The target is a C-type lectin domain-containing protein from Gadiformes, the order of fish that includes cod.

Target sequence, possibly one domain of the protein: MDTRVLLGLLFSGPSSAKTYHHVTQQLSWKSAKSYCRTHYTDLAKIENQAENQQVSSNVTTFAWIGLSRDPWTWSDGSIGSFRHWLVNEPDNKESVQFCSVFLNGAMADTHCTHKKQLICMGRKRIRIRIKIHSNFDLTNQEMKDNILLQMAASLASTGNKGFNLSWSVPPTKLEPEDLNHDNK

Starting binder, a 69-residue minibinder: MEFELTITADAEDLPLEIYFPDNARIRVTVEGDKARLEVETKDGKSVYEGKLDEDDRDVEFPDKIVLKS

Here is the predicted structure of the unmutated complex.
Amino acid sequence: MDTRVLLGLLFSGPSSAKTYHHVTQQLSWKSAKSYCRTHYTDLAKIENQAENQQVSSNVTTFAWIGLSRDPWTWSDGSIGSFRHWLVNEPDNKESVQFCSVFLNGAMADTHCTHKKQLICMGRKRIRIRIKIHSNFDLTNQEMKDNILLQMAASLASTGNKGFNLSWSVPPTKLEPEDLNHDNK
Amino acid sequence: MEFELTITADAEDLPLEIYFPDNARIRVTVEGDKARLEVETKDGKSVYEGKLDEDDRDVEFPDKIVLKS
Repeated sequence: MDTRVLLGLLFSGPSSAKTYHHVTQQLSWKSAKSYCRTHYTDLAKIENQAENQQVSSNVTTFAWIGLSRDPWTWSDGSIGSFRHWLVNEPDNKESVQFCSVFLNGAMADTHCTHKKQLICMGRKRIRIRIKIHSNFDLTNQEMKDNILLQMAASLASTGNKGFNLSWSVPPTKLEPEDLNHDNK
Repeated sequence: MEFELTITADAEDLPLEIYFPDNARIRVTVEGDKARLEVETKDGKSVYEGKLDEDDRDVEFPDKIVLKS
């Protein structure tokens, strides 16, 4: 009756629902983390062998994953127990290899400042900026908040859940970066 | 008065439809590196073009949209 019930269905469903994206742009580990957090969810977190195989199918050169030390910790702050190091890794050559790369199902440490391709996880996110001219009194904070709530409700009513809405200070010509630091 | 709305969403949830007060409808689509912003009010429909940044960081619409209250 139910040899099927325990084999793959329960273990491959929820936790193997992660999506991974190989990004060919070469960045330092820190920049790769920022990139993934901007465009997806985070650098890849690999928690088990099924996820490891899923990532492996798309990666043909060393690429950053979210594992860094001390201690070895995923970029989301979790420790996690799954590791699959290459033979003789991590070797922490010269005690300066604090970040992890991934290739063909295996992990290695290297210098975090090296530029590597990267593996992000999560659905691709997009940030949209729209300049609006309106009669609404946006000096009124309650008005600003109520408008955001109404727009958010309209998005939620269509099933969208992973969104964020915010106002920027218009018309921000962005103060010149404070090159003078104002050290008077 | 001008202001900038920032929306962060999953790309696969596009197109997005957002309603402003007074039933003004904003609809955003992205295909490739081209983005399109449709604004529909009781007075008509306007279409604006935008661009996905080559660094894949965001979509920017350079033109201001006008929403009458």

The site centers on the target strand from Ile126 to Ser134, where hydrophobic Ile126, Ile128, Ile130 and Ile132 alternate with polar Arg127, Arg129, Lys131 and His133. The starting binder pairs with both edges of this strand and also meets a helix bearing Ile147, Met151 and Leu155. Below, residues numbered up to 69 are the binder's unless marked as the target's. All structures and binding outcomes are computational estimates, with none measured experimentally.

## Design 1

I18K/D55N/I65Y ranks far worse than the starting design. Ile18 originally rests against Met151 and Leu155, and Ile65 against Ile130 and Ile132, while Asp55 is peripheral. The variant has no reliable pose, but a charge and a bulkier ring plausibly suit these hydrophobic patches poorly.

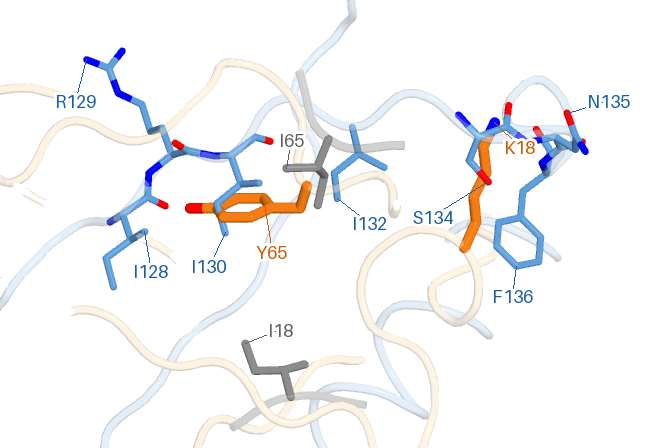
I65Y and I18K overlaid on the earlier pose near target Ile130, Ile132 and Phe136, with old side chains gray, new ones orange and target residues blue. These views use one predicted model apiece and draw its polar contacts as dashes; only those that persist from model to model count as bonds in the text.

## Design 2

L5E/I7V/D13Y underperforms the start in silico. Leu5 lies among Ile132, Met151 and Trp167, whereas Glu5 ends up near the like-charged Asp137. The first strand slips, with Val7 pairing to Ile130 instead of Ile128, and Tyr13 finds target Phe11 and Arg123. The hydrophobic pocket may be rejecting the carboxylate.

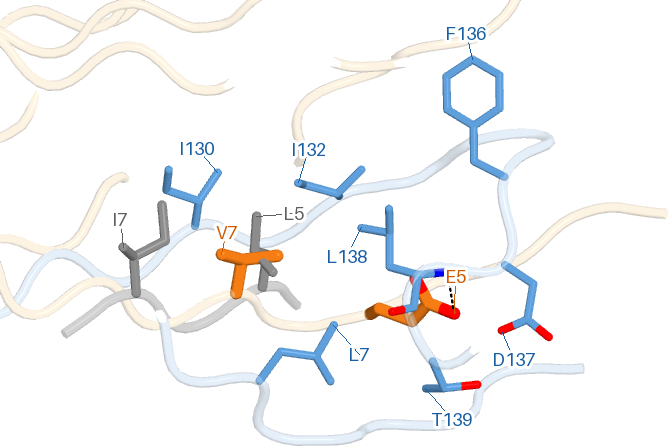
L5E and I7V near target Ile130, Ile132 and Asp137, with the old binder superposed on the new pose.

## Design 3

F3K/E60D/F61D is predicted to be strongly deleterious. Lys3 keeps the contacts of Phe3 with Leu138 and Trp167 but brings a positive charge near Lys144. In the shifted pose, Asp60 loses the salt bridge to Arg129, and Asp61 keeps neither the phenylalanine's contact with Ile128 nor its backbone pairing.

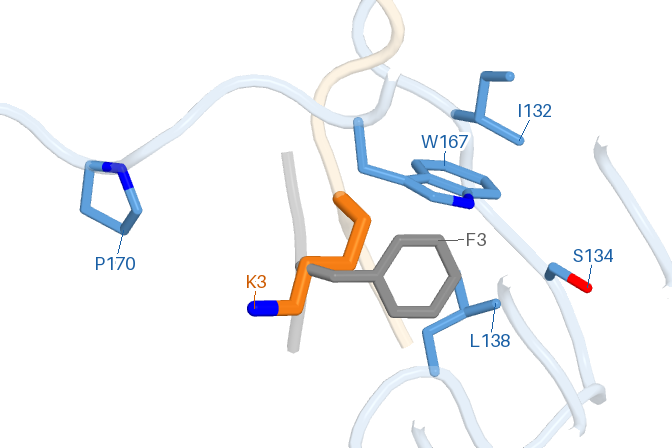
F3K beside target Ile132, Leu138 and Trp167.

## Design 4

E2I/L5M/A9R ranks worse than the start. Ile2 adds contacts with Leu174 and Leu179, and Arg9 preserves the backbone bond to Ile126. Met5, however, lacks leucine's contact with Met151, and Phe61 lets go of Ile128 and Arg129. These losses may outweigh the peripheral gains.

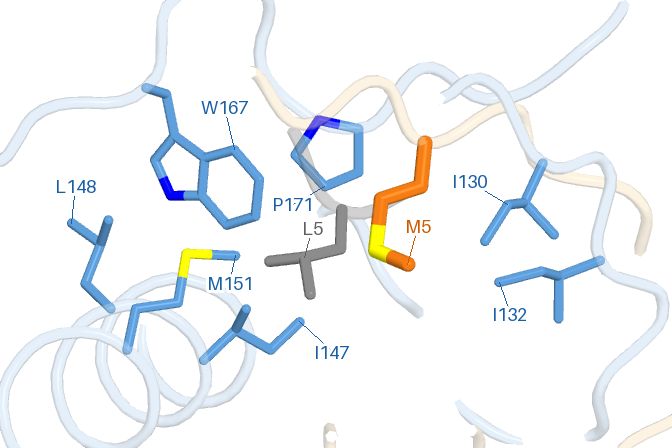
L5M among target Ile130, Ile132, Met151 and Trp167.

## Design 5

T8D/D58E/K64Y outperforms the start in silico and becomes the best design so far. Asp8 keeps threonine's backbone bond to Asn164 and adds a salt bridge to Arg127. Glu58 bridges to Arg129 alone, where Asp58 also engages Arg127. Tyr64 extends lysine's contact with Lys131 to Ile132 and His133. Better charge matching and broader coverage could both contribute, though no substitution is tested alone.

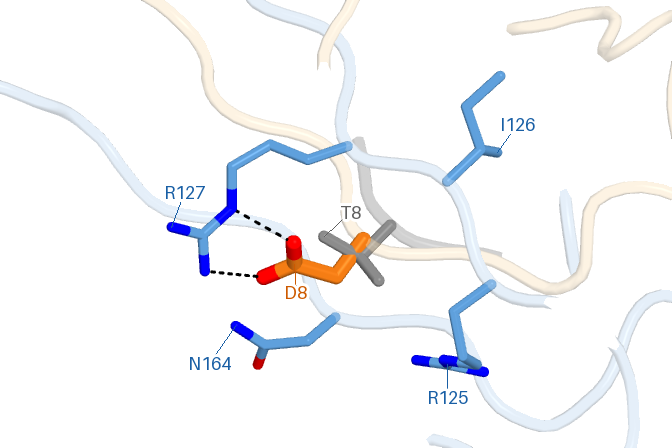
T8D near target Arg125, Arg127 and Asn164.

## Design 6

I18N/L37Y/E54D ranks far below design 5. Before the change, Ile18 meets the helix, Leu37 touches Ile130, and Glu54 bonds to target His39 through the backbone. No dependable pose emerges. Like lysine earlier, asparagine at 18 may be too polar for the helix, and Tyr37 could crowd the core.

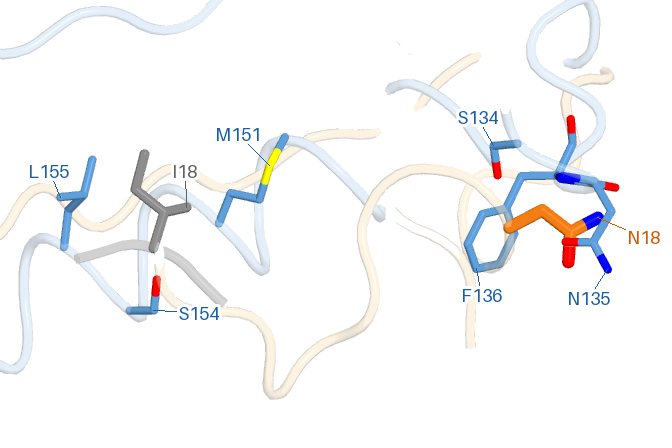
I18N overlaid on the earlier pose near target Met151, Ser154 and Leu155.

## Design 7

E2D/L5I/A9D is predicted to be beneficial relative to design 5 and becomes the best design so far. The pose changes, with the target's N-terminal segment now running along the binder's first strand. Asp2 pairs with target Val5 and hydrogen-bonds to His133, which Glu2 merely touches. Ile5 exchanges Met151 and Trp167 for Ile132 and target Leu7, while Asp9 keeps alanine's backbone bond to Ile126.

Glu4 also gains a salt bridge to target Arg4. Isoleucine's preference for strands may support this arrangement, but the gain belongs to the substitutions as a group.

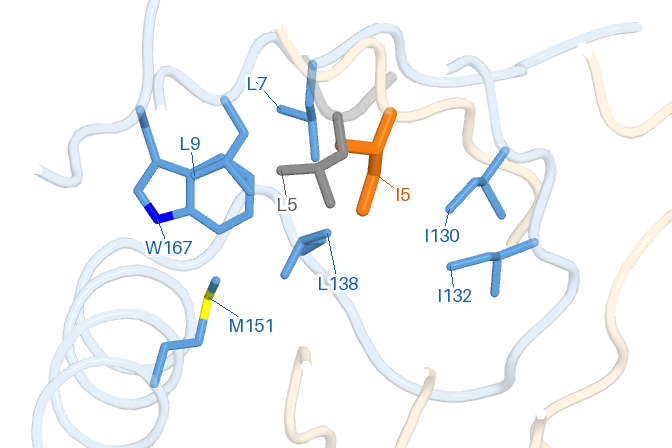
L5I among target Leu7, Leu9, Ile130 and Ile132.

## Design 8

D10P/L16I/D63G underperforms design 7 by a wide margin in silico. Asp10 hydrogen-bonds to target Phe11, Gly13 and Arg123, whereas Pro10 only leans on Ile126. Proline lacks both a carboxylate and a backbone NH, which could undo that network. Ile16 loses leucine's contact with target Phe11, and position 63 remains marginal.

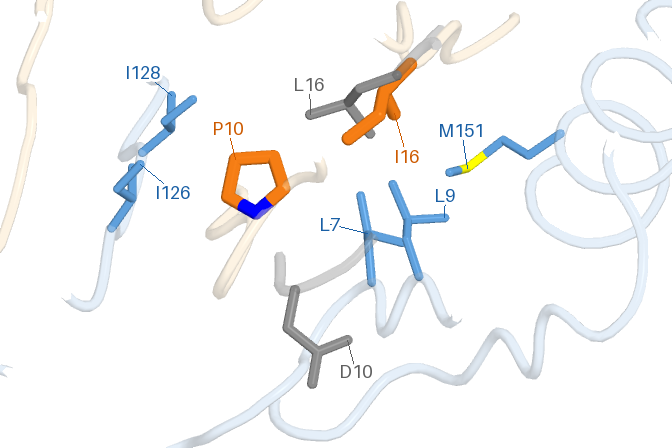
D10P and L16I near target Leu9, Ile126 and Met151, with the old binder superposed on the new pose.

## Design 9

F3G/V59I/I65V ranks much worse than design 7. Gly3 retains the backbone bond to Ile132 but gives up the ring's contacts with Leu138 and target Val5. Ile59 and Val65 keep their strand pairing and add contacts with the target's isoleucines. Losing the ring for a flexible glycine is therefore the likeliest cause.

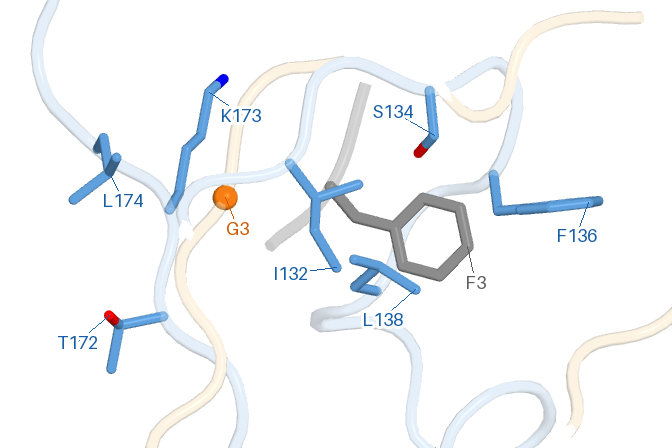
F3G near target Ile132, Phe136 and Leu138.

## Design 10

E12L/V28L/E60Y is predicted to be highly deleterious. Leu12 reaches Ile126, Leu28 maintains valine's contact with Ile128, and Tyr60 lies against Arg129. Both replaced glutamates only skim the target, so the local contacts do not explain the drop. The pose does shift, separating Met1 from Ser134 and Glu4 from target Arg4.

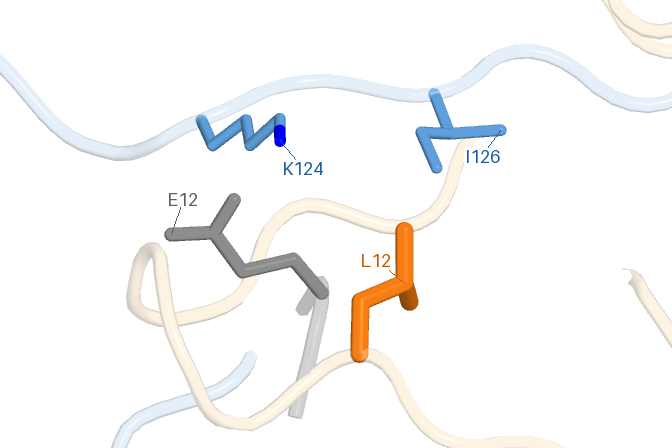
E12L beside target Lys124 and Ile126.

## Design 11

D10N/F20G/Y64K ranks far worse than design 7 and yields no trustworthy pose. The substitutions remove the charge of Asp10 near Arg123 and Arg125, the ring of Phe20 against Ile132, Phe136 and Ile147, and the ring of Tyr64 over Lys131 to His133. Any of these losses could matter.

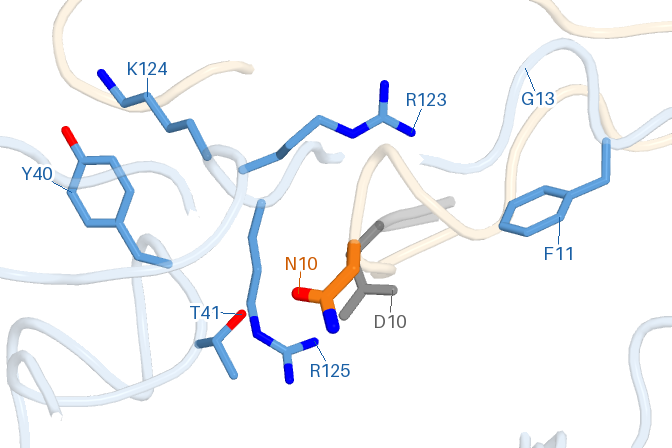
D10N near target Phe11, Gly13, Arg123 and Arg125.

## Design 12

Y19I/E58K/V66N underperforms design 7 in silico. Tyr19 spans Gln150, Met151 and Ser154, whereas Ile19 offers only a backbone-mediated bond to Gln150. Lys58 replaces a salt bridge to Arg129 with a probable repulsion. Asn66 sits closer to His133 than valine does, but the shifted pose loses contacts with target Arg4 and Val5.

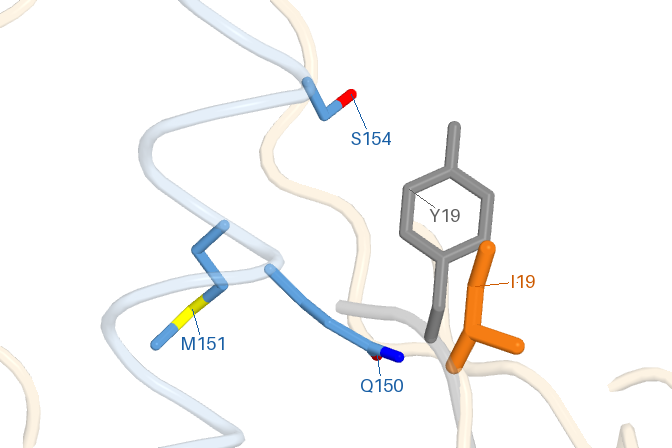
Y19I beside target Gln150, Met151 and Ser154.

## Design 13

D8T/D9V/D22N is predicted to be deleterious relative to design 7. Thr8 keeps the backbone pairing with target Leu9 and Phe11 but lacks the salt bridge to Arg127. Val9 adds contact with target Phe11, and neither residue at 22 engages steadily. The neighboring Asp10 also rearranges its bonds. The result fits a preference for acidic residues beside this basic stretch.

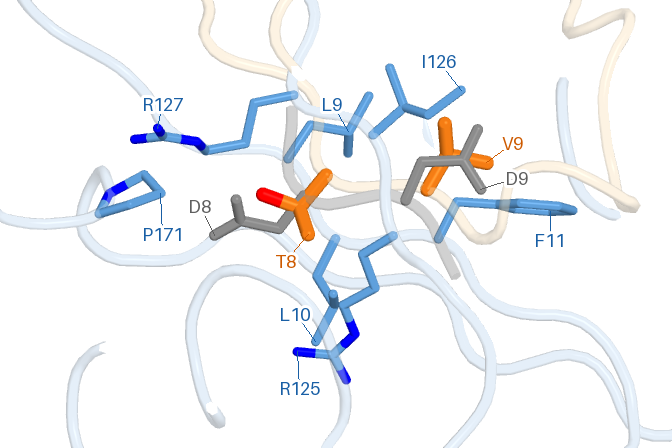
D8T and D9V near target Leu9, Phe11, Arg125 and Arg127.

## Design 14

D8V/Y19Q/V59Q falls far behind design 7 in silico, with no reliable pose. Valine cannot reproduce the salt bridge from Asp8 to Arg127, and glutamine lacks the flat surface that Tyr19 presents to the helix. Gln59 may also support pairing with Arg127 and Arg129 less well than strand-favoring valine.

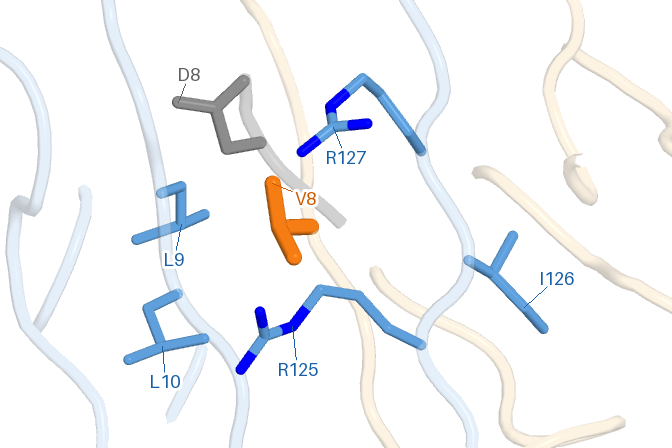
D8V near target Leu9, Arg125 and Arg127.

## Design 15

D2E/F3L/L67K ranks far worse than design 7. The first strand slides out of register: Glu2 moves from His133 and target Val5 to Arg129 and Lys131, and Leu3 pairs with Ile130 instead of Ile132. Lys67 loses leucine's contacts with Ile132 and Phe136 and its pairing with His133, suggesting that this hydrophobic patch suits a charge poorly.

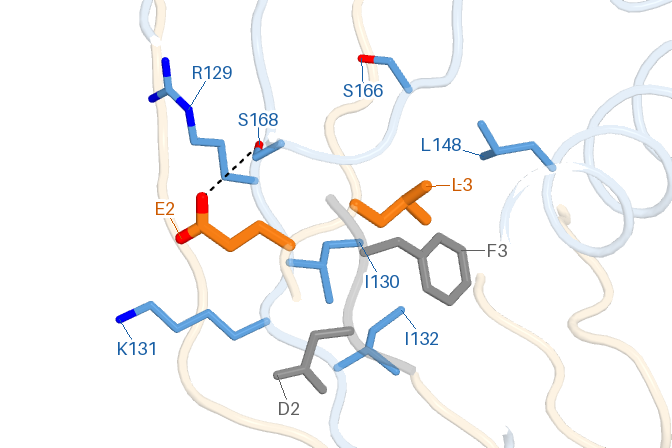
F3L and D2E near target Arg129, Ile130, Lys131 and Ile132, with the old binder superposed on the new pose.

## Design 16

L16H/R57V/E58R is predicted to be strongly deleterious, and its pose is unresolved. In design 7, Leu16 touches target Phe11, Arg57 reaches target Thr38 and His39 and the backbone of Arg125, and Glu58 bridges to Arg129. Valine lacks arginine's reach, while Arg58, like Lys58 before it, would probably repel the target's arginines.

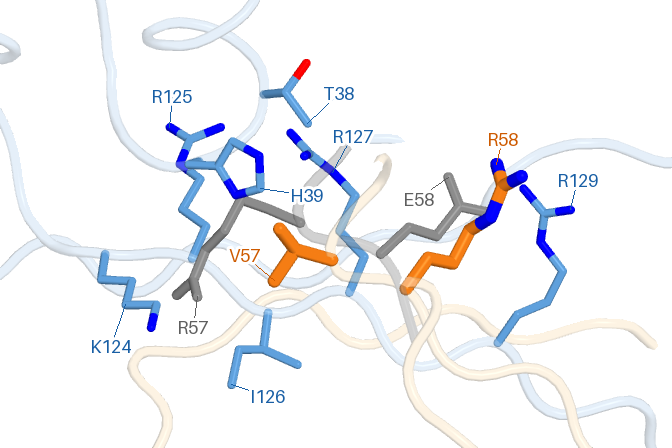
R57V and E58R near target Thr38, His39, Arg127 and Arg129.

## Design 17

D2I/L14Y/V66S underperforms design 7 heavily in silico. Ile2 keeps none of aspartate's contacts with His133 or target Arg4 and Val5. Tyr14 likewise detaches, leaving the site that Leu14 occupies by Phe163 and target Phe11, while position 66 still only brushes His133. The shifted pose may reflect the loss of these anchors.

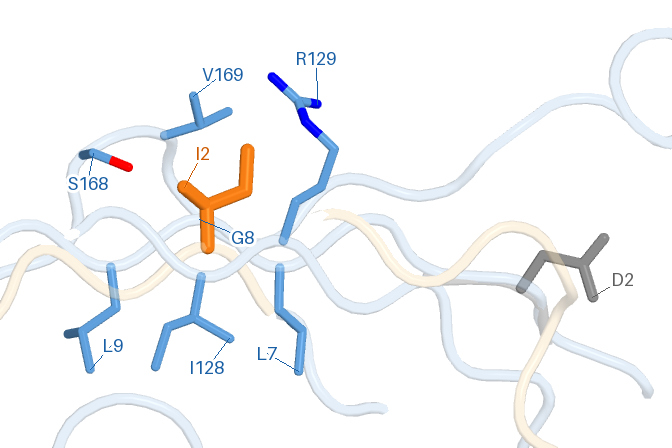
D2I near target Leu7, Leu9 and Arg129, with the old binder superposed on the new pose.

## Design 18

I26L/E60P/Y64E ranks much worse than design 7 and cannot be placed with confidence. Ile26 and Glu60 make only faint target contacts, but proline could distort the strand between Val59 and Phe61, both of which pair with Arg129. Glu64 also removes the ring lying across Lys131 to His133.

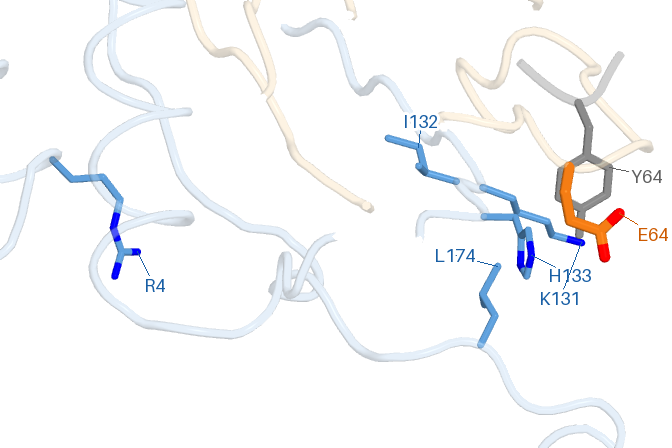
Y64E near target Lys131, Ile132 and His133.

## The final design and the target's preferences

Design 7 ranks best overall and has a confidently predicted interface. It differs from the start by E2D/L5I/T8D/A9D/D58E/K64Y.

Final binder: MDFEITIDDDAEDLPLEIYFPDNARIRVTVEGDKARLEVETKDGKSVYEGKLDEDDREVEFPDYIVLKS

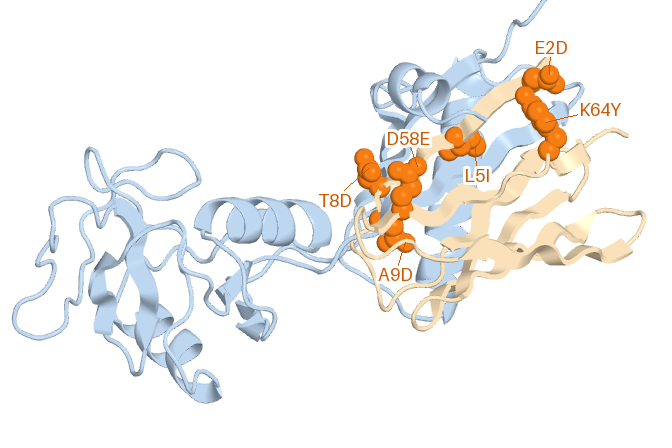
The final complex, with the target pale blue, the binder pale orange and side chains that differ from the start as orange spheres.

The predictions favor a binder that pairs along both edges of target Ile126 to Ser134, using positions 1 to 9 on one side and 57 to 67 on the other, with the first strand also pairing to the target's N-terminal segment. Because substitutions come in groups, the preferences at single positions are inferences.

The hydrophobic face of the site and the nearby helix favor nonpolar or aromatic residues: Phe3, Ile5, Leu14, Ile18, Tyr19, Phe20, Phe61 and Leu67. The basic face favors acids, notably Asp8 by Arg127, Glu4 and Glu58 by Arg129, and Asp10 by Arg123 and Arg125. Near His133, the best-ranked combination has a hydrogen-bonding Asp2 and an aromatic Tyr64.

The predictions disfavor charged or polar residues in the hydrophobic patches, positive charge at 58, glycine in place of the contacting phenylalanines, and proline at 10 or 60. Added hydrophobic contacts do not appear to compensate for disturbed strand pairing.